Side-chain changes in a minibinder against a DUF4286 family protein

The site on this DUF4286 family protein from Chitinophagaceae poses a problem of mixed chemistry. A helix and neighboring strands present aromatic and aliphatic side chains alongside amides, charges of both signs and backbone groups. A binder has to cover nonpolar surface while making up for any water it strips from the polar groups nearby.

Target sequence: MYIVVHHDIADTEDFWASAQRNLPRLPEGGVKRIVNLFPNQSMDKCTCVWEADSIENLDKYLREKVGDSSRESYYQINEATAVGLFG

Starting minibinder, 91 residues: MNKELLRQMKETLELIKEQHEDLMRRLEENRGTEKASMIKKLIQFAEQLMMNMRQLIAALEDGSGSEKDLRIRYRGATVNVSILIDRIKRQ

Modelled complex:
């Protein structure tokens, strides 16, 4: 499934260092890939699209990798109605 | 000036250039096919990443802005490089 994630990033140095280190190691723990990355100008908020088996798997993965550096909210994409999901 | 960060930025720029060159070759091999449209989008993505990385390098060399901010932006740029590489592999 495809999942929209909104990151509210409290520790930008740790969050982006963790992202740099861990994303090349995917797939892991039911998380397949990051599809889109839309950080704000301050790099302290980011909206992403992920491919994963479930929101639960993705939340567990993000909690494990970025811990207290950010808070996340999620919703599953309606693939039948979505536009631009592949590119 | 942080010489290690500058070295990492330049190394990343060279990696993006390699992806761009590979995509240009793939476009020529696939010209006129269904794949050409997606390959062109990937070339544009690689070109944007090169431009962004050159801007980071210039800012660090010029002493413009905060080194912490440039480091954070560089790390974000490397996530985009990982996305580019994954998309190329899925072709």

Nothing here is measured; the structures and all effects on binding are computed.

The starting design meets the target with its third helix. At one end, binder K68 and R71 lie against target E13. Binder I72, R75, T78 and V79 follow the target helix that carries W16 and Q20. Farther along, binder I83, R87 and R90 meet the target strand running from R33 to V35.

1. The first mutant carries I72Y on the binder, and predicted affinity falls relative to the starting design. The isoleucine nestles among target T12, E13, W16 and M43, whereas the tyrosine mutant cannot be placed on the target with confidence. A long, flat ring with a hydroxyl at its tip probably fits poorly in a space that suits a compact aliphatic group. I72 stays.

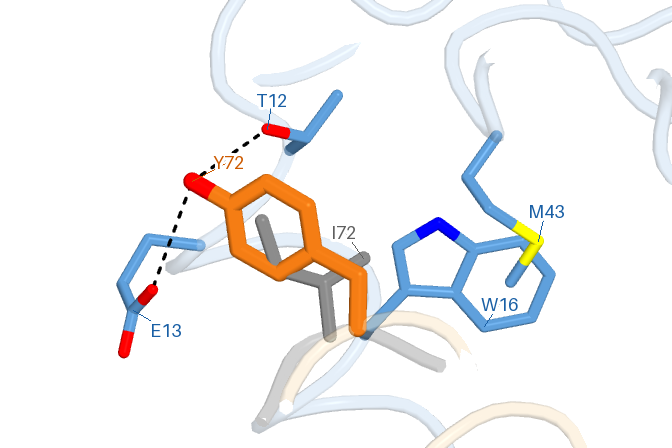
I72Y, with the old side chain in gray, the new one in orange, and target T12, E13, W16 and M43 in blue. The close-ups each come from a single predicted structure, whose polar contacts are dashed; some don't hold up in repeat predictions, and the text doesn't count them.

2. Predicted affinity for the K68R mutant stays about the same. The lysine rests against target E13; arginine keeps that contact, forms a salt bridge there and hydrogen bonds to target T12. Meanwhile, binder R75 loses its packing against target Q20. That loss, or the cost of displacing water, may cancel the new polar interactions. The mutation is not carried forward.

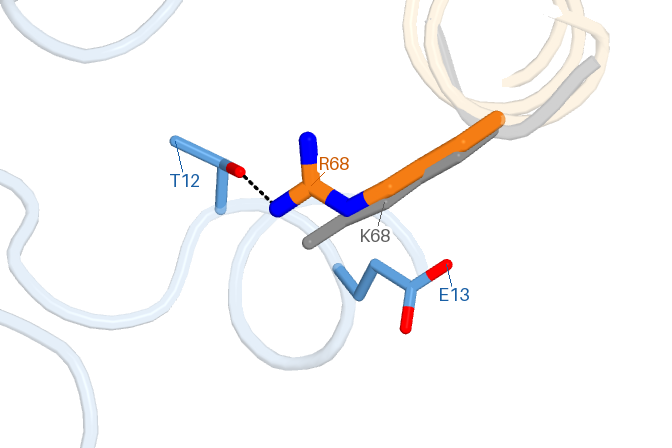
K68R beside target T12 and E13.

3. With R87Y, predicted binding goes down sharply. The arginine donates a hydrogen bond to the backbone of target V35, and with tyrosine in its place there is no reliable model of the complex. A rigid ring may have trouble standing in for a flexible donor in this particular design, but there are no new contacts to check that against. R87 is retained.

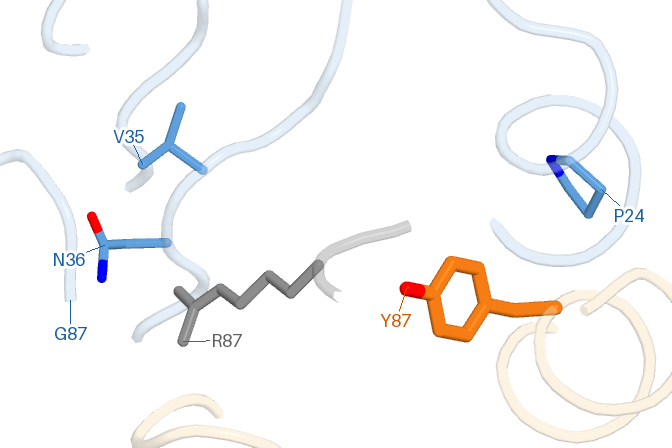
The R87Y mutant laid onto the earlier design's pose, with target P24, V35, N36 and G87.

4. Putting R75Q on the binder raises predicted affinity above that of the best design so far. Like the arginine, glutamine lies across target W16, A17 and Q20, and it adds a hydrogen bond to Q20. None of these three partners is charged, so a neutral side chain may cover them at a lower cost in desolvation. The gain could come from that, from the new bond, or from both. This mutant becomes the best design so far.

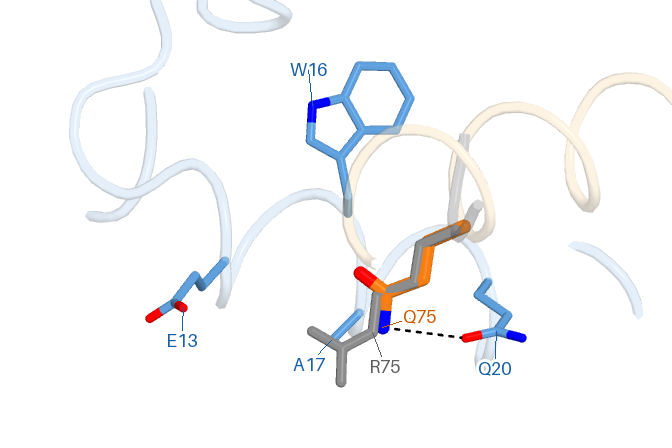
R75Q with target E13, W16, A17 and Q20.

5. Predicted affinity for the Q75V mutant drops steeply. Valine still touches target W16 and Q20 but gives up A17 and the hydrogen bond to Q20. Its neighbors adjust: binder T78 now hydrogen bonds to target Q20, binder V79 trades target L23 for Q20, and binder I83 picks up target L37. A short, beta-branched residue probably covers this patch poorly, and it is also less comfortable in a helix. Q75 stays.

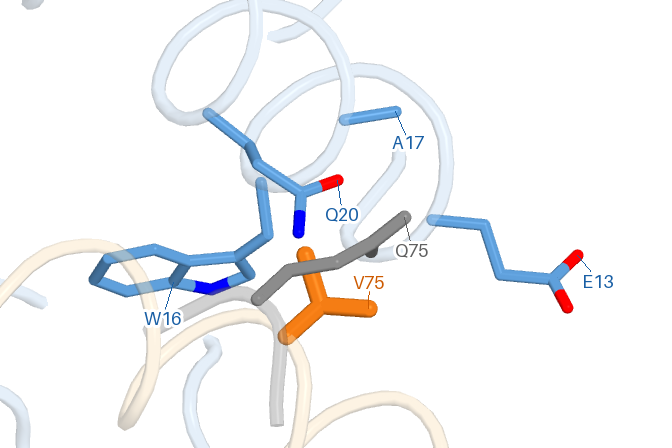
Q75V with target E13, W16, A17 and Q20.

6. When R87Y is made in the design carrying Q75, predicted binding stays about where it is. Tyrosine preserves the hydrogen bond to the backbone of target V35, adds one to target R33 and leans on target F86, for no net gain. Mutant 3 differs from this one only at binder position 75, so the computed effect of a mutation can depend on a residue several turns away. The tyrosine is not adopted.

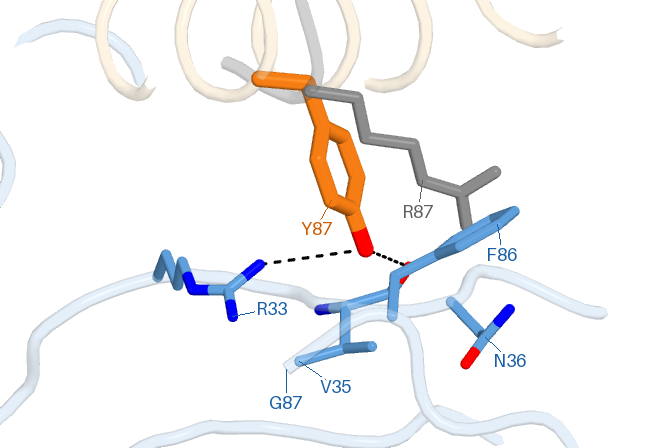
R87Y among target R33, V35, N36, F86 and G87.

7. With R87K on the binder, predicted affinity increases relative to the best design so far. Lysine hydrogen bonds to the backbone of target V35 just as arginine does, so the contacts do not explain the improvement. Possibly a small amine is easier to accommodate than a broad guanidinium group near the positively charged target R33. K87 is carried forward along with Q75.

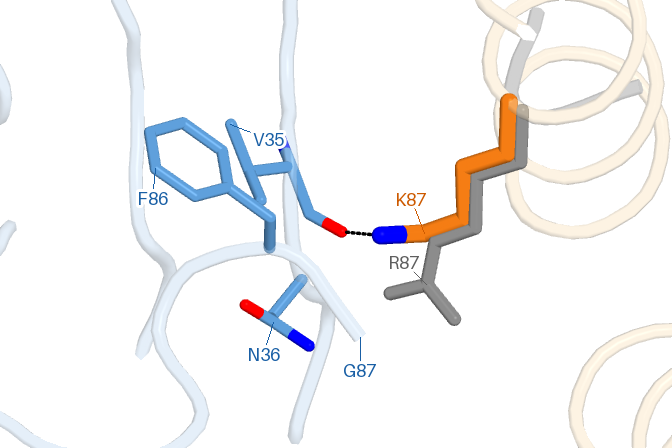
R87K with target V35, N36, F86 and G87.

8. Predicted affinity for the D86N mutant is essentially unchanged. In the best design so far, binder D86 lies against target R33 and forms a salt bridge with it. Asparagine keeps the packing without the charge pairing. Elsewhere, binder R73 settles onto target M43, and binder K87 gains contact with target G87 and a hydrogen bond to the backbone of target F86. Either the salt bridge is worth little or these additions make up for it. D86 stays.

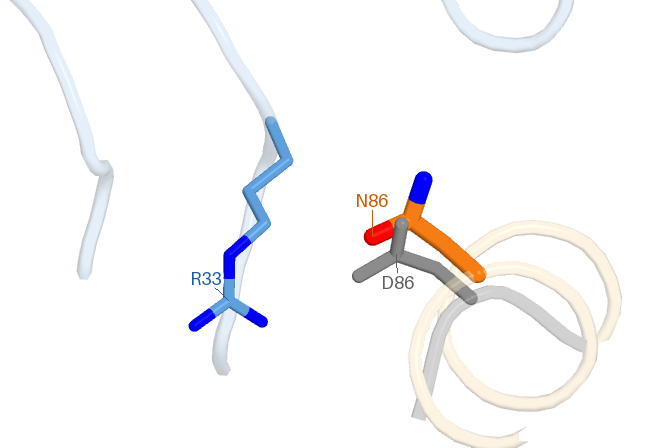
D86N next to target R33.

9. What I83F does to predicted binding is lower it greatly. The isoleucine fits against target I34 and N36, and the phenylalanine mutant has no dependable bound arrangement. Both side chains are hydrophobic, which points to size and shape: the target strand probably lies too close to the binder helix to admit a ring. The mutation is dropped.

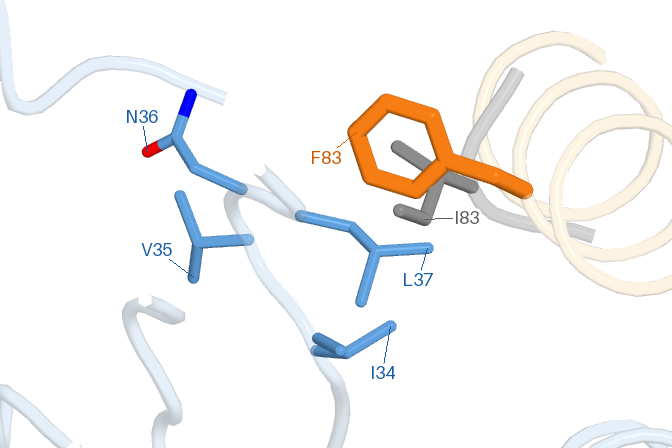
I83F against target I34, V35, N36 and L37.

10. The binder mutation I83E leaves predicted affinity far below that of the best design so far. The placement of the binder again becomes uncertain, so nothing can be seen to replace the isoleucine's contacts with target I34 and N36. Glutamate would put a carboxylate where hydrocarbon had been packed, presumably shedding water with little in return. I83 is retained.

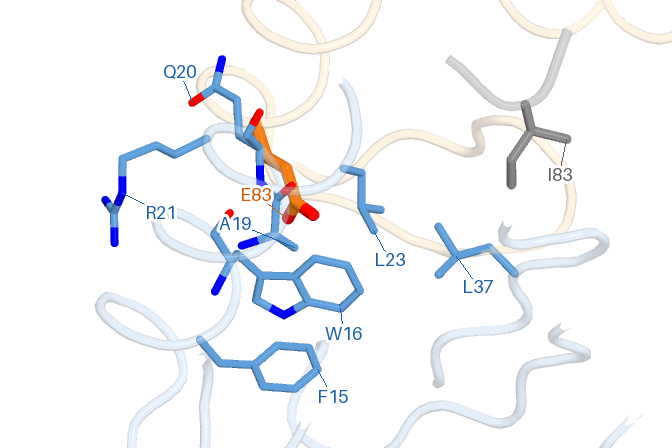
The I83E mutant laid onto the earlier design's pose, with target residues including W16, A19, Q20, L23 and L37.

11. Predicted affinity for the D86L mutant goes down by a wide margin. Leucine cannot form the aspartate's salt bridge to target R33, and no trustworthy complex emerges. Since neutral asparagine is tolerated here, loss of charge alone is an unlikely cause. More plausibly, the target arginine needs a polar neighbor that can share its hydrated surroundings. D86 stays.

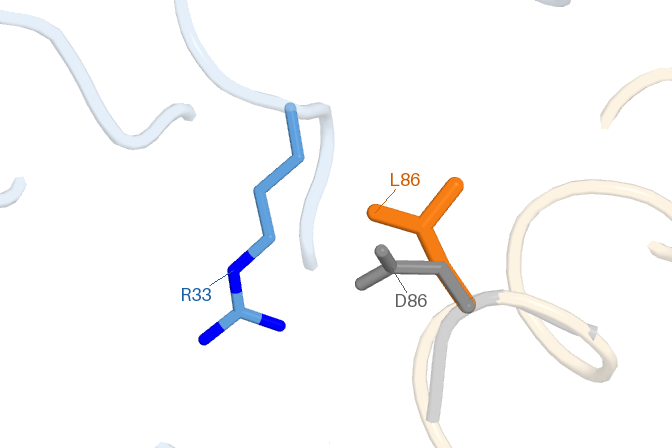
The D86L mutant superimposed on the earlier design's pose, beside target R33.

12. With I83H, predicted binding falls a long way. Histidine puts a polar ring in place of the aliphatic group that meets target I34 and N36, and how this mutant would sit is unresolved. Taken with phenylalanine and glutamate, the result suggests that this spot needs both compact shape and nonpolar character. The design keeps I83.

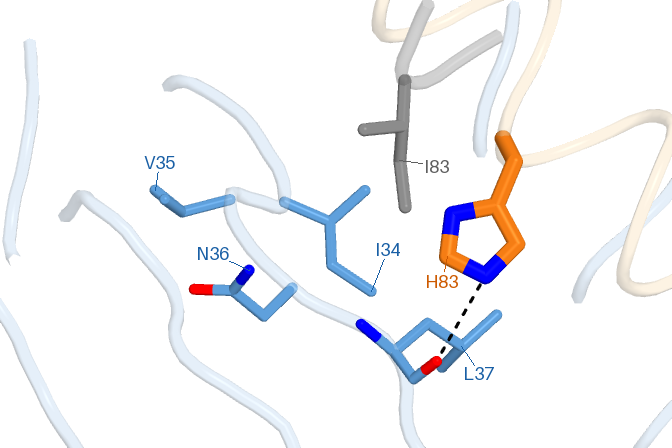
I83H against target I34, V35, N36 and L37.

13. Introducing R73E into the binder sharply decreases predicted affinity relative to the best design so far. The arginine only grazes target M43, yet the glutamate mutant has no convincing position on the target. So slight a contact does not account for the loss. Charge reversal might disturb the binder's own helices or its longer-range electrostatics with the target, but that is conjecture. R73 stays.

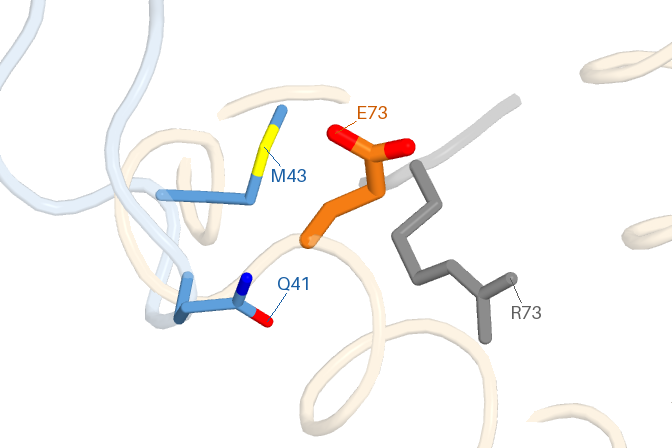
The R73E mutant laid onto the earlier design's pose, with target Q41 and M43.

14. Predicted affinity for the Q75Y mutant holds roughly level. Tyrosine covers target W16, A17 and Q20 as glutamine does, but without the hydrogen bond. Binder R71 gains a salt bridge to target E13, while binder I83 loses touch with target N36. The bond to Q20 thus appears dispensable. What glutamine and tyrosine share is neutrality, unlike arginine, and enough reach to span the patch, unlike valine. Q75 is kept.

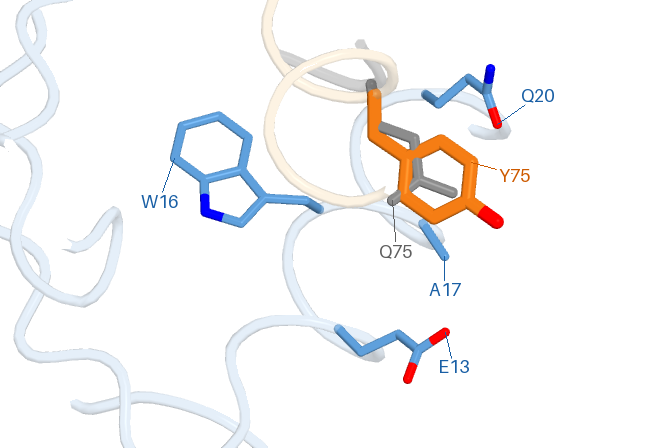
Q75Y with target E13, W16, A17 and Q20.

15. With E47Q, predicted binding more or less stays put. This position is on the binder's second helix, and neither glutamate nor glutamine makes a lasting contact with the target. Removing a charge away from the interface, while keeping the side chain's size, seems to matter little here. The mutation is not carried forward.

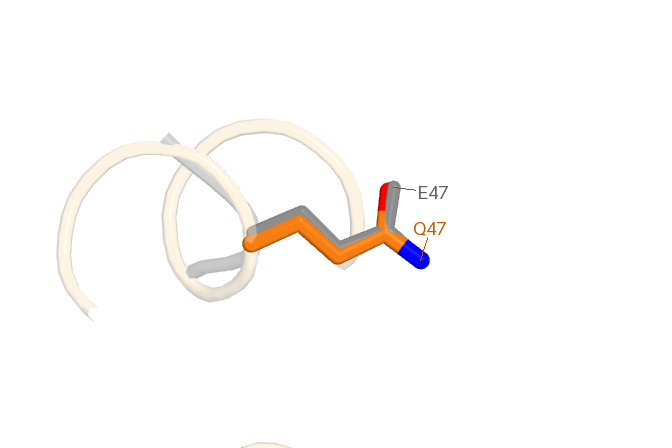
E47Q on the binder, with no target residue near enough to be drawn.

16. With V79N on the binder, predicted affinity is much lower than for the best design so far. Valine sits among target A19, L23 and L37, a nonpolar cluster where helix meets strand. Asparagine touches the same residues, though binder T78 loses its contact with target Q20. Those hydrocarbon side chains offer an amide no hydrogen bonds, so the likely penalty is burial of an unsatisfied polar group. V79 stays.

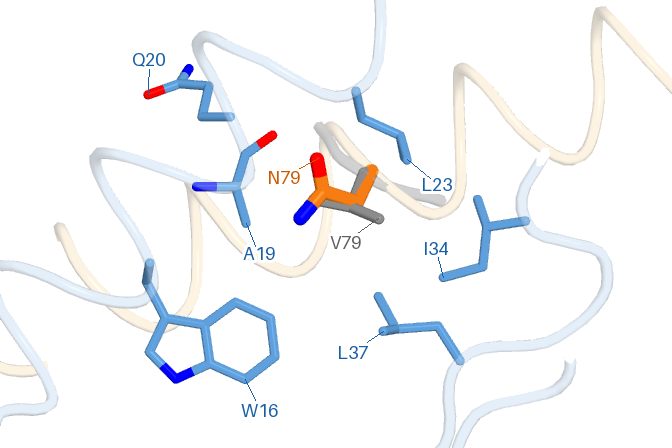
V79N among target W16, A19, Q20, L23, I34 and L37.

17. Predicted affinity for the N80F mutant goes down. Asparagine hardly reaches target L37, while phenylalanine lies against both L37 and P39. Binder V79 also gains contact with target W16, but binder I83 comes away from target N36. The ring may nudge the helix out of its preferred seating, at a cost that the added hydrophobic contact does not repay. N80 is retained.

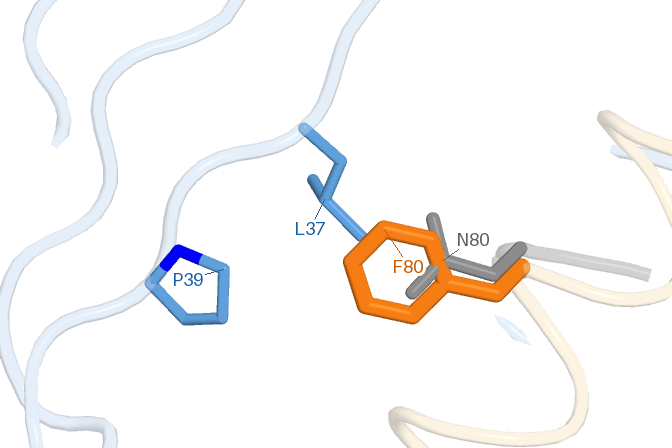
N80F beside target L37 and P39.

18. When the mutation is M38K, predicted binding hardly moves. The methionine, on the binder's second helix, just brushes target F86, and lysine makes no persistent contact with the target. That glancing touch on the target's C-terminal loop apparently contributes little. M38 stays.

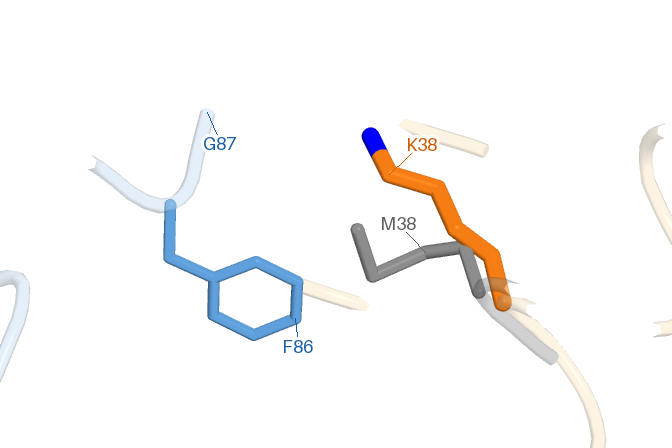
M38K near target F86 and G87.

19. Placing G76A on the binder increases predicted affinity over the best design so far. Glycine is only marginally in contact with target W16, L37 and M43. Alanine's methyl group rests on W16, and binder I83 gains contact with target V35. The methyl probably fills a small gap beside the indole ring, and alanine also favors a helix more than glycine does; the two effects cannot be separated here. A76 is kept.

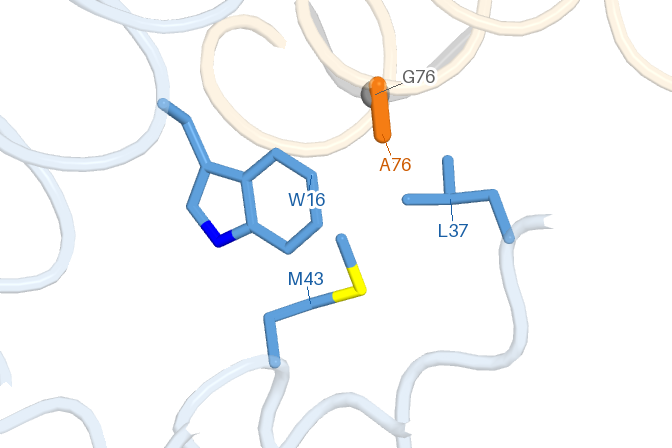
G76A with target W16, L37 and M43.

The best design overall combines R75Q, G76A and R87K. It is predicted to bind far better than the start, and its interface is modelled with confidence.

Final sequence: MNKELLRQMKETLELIKEQHEDLMRRLEENRGTEKASMIKKLIQFAEQLMMNMRQLIAALEDGSGSEKDLRIRYQAATVNVSILIDKIKRQ

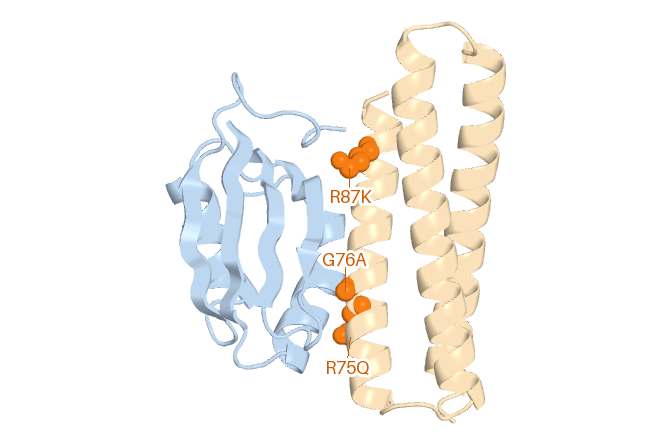
The whole final complex, with the target in pale blue, the binder in pale orange, and the side chains changed by R75Q, G76A and R87K as orange spheres.

Against this target, the predictions favor a helix with a closely fitted line of compact nonpolar side chains. Binder I72 sits against target W16 and M43, binder A76 against target W16, binder V79 among target A19, L23, I34 and L37, and binder I83 along target I34 to N36. Beside that line, binder position 75 does best with a neutral residue long enough to span target W16, A17 and Q20, either glutamine or tyrosine.

At the strand end, the predictions favor polar residues: aspartate or asparagine at binder position 86, facing target R33, and lysine at binder position 87, donating a hydrogen bond to the backbone of target V35. At the other end, lysine and arginine serve about equally at binder position 68, next to target E13. The mutations tried on the second helix make little difference.

The binder changes to avoid, as judged by predicted affinity, are rings at 72, 80 or 83, glutamate at 73 or 83, a polar amide at 79, valine at 75 and leucine at 86. Tyrosine at 87 is tolerated alongside Q75 but not alongside R75. Added contacts alone are a poor guide at this site, where the predictions favor side chains that match the size and polarity of the surface they cover.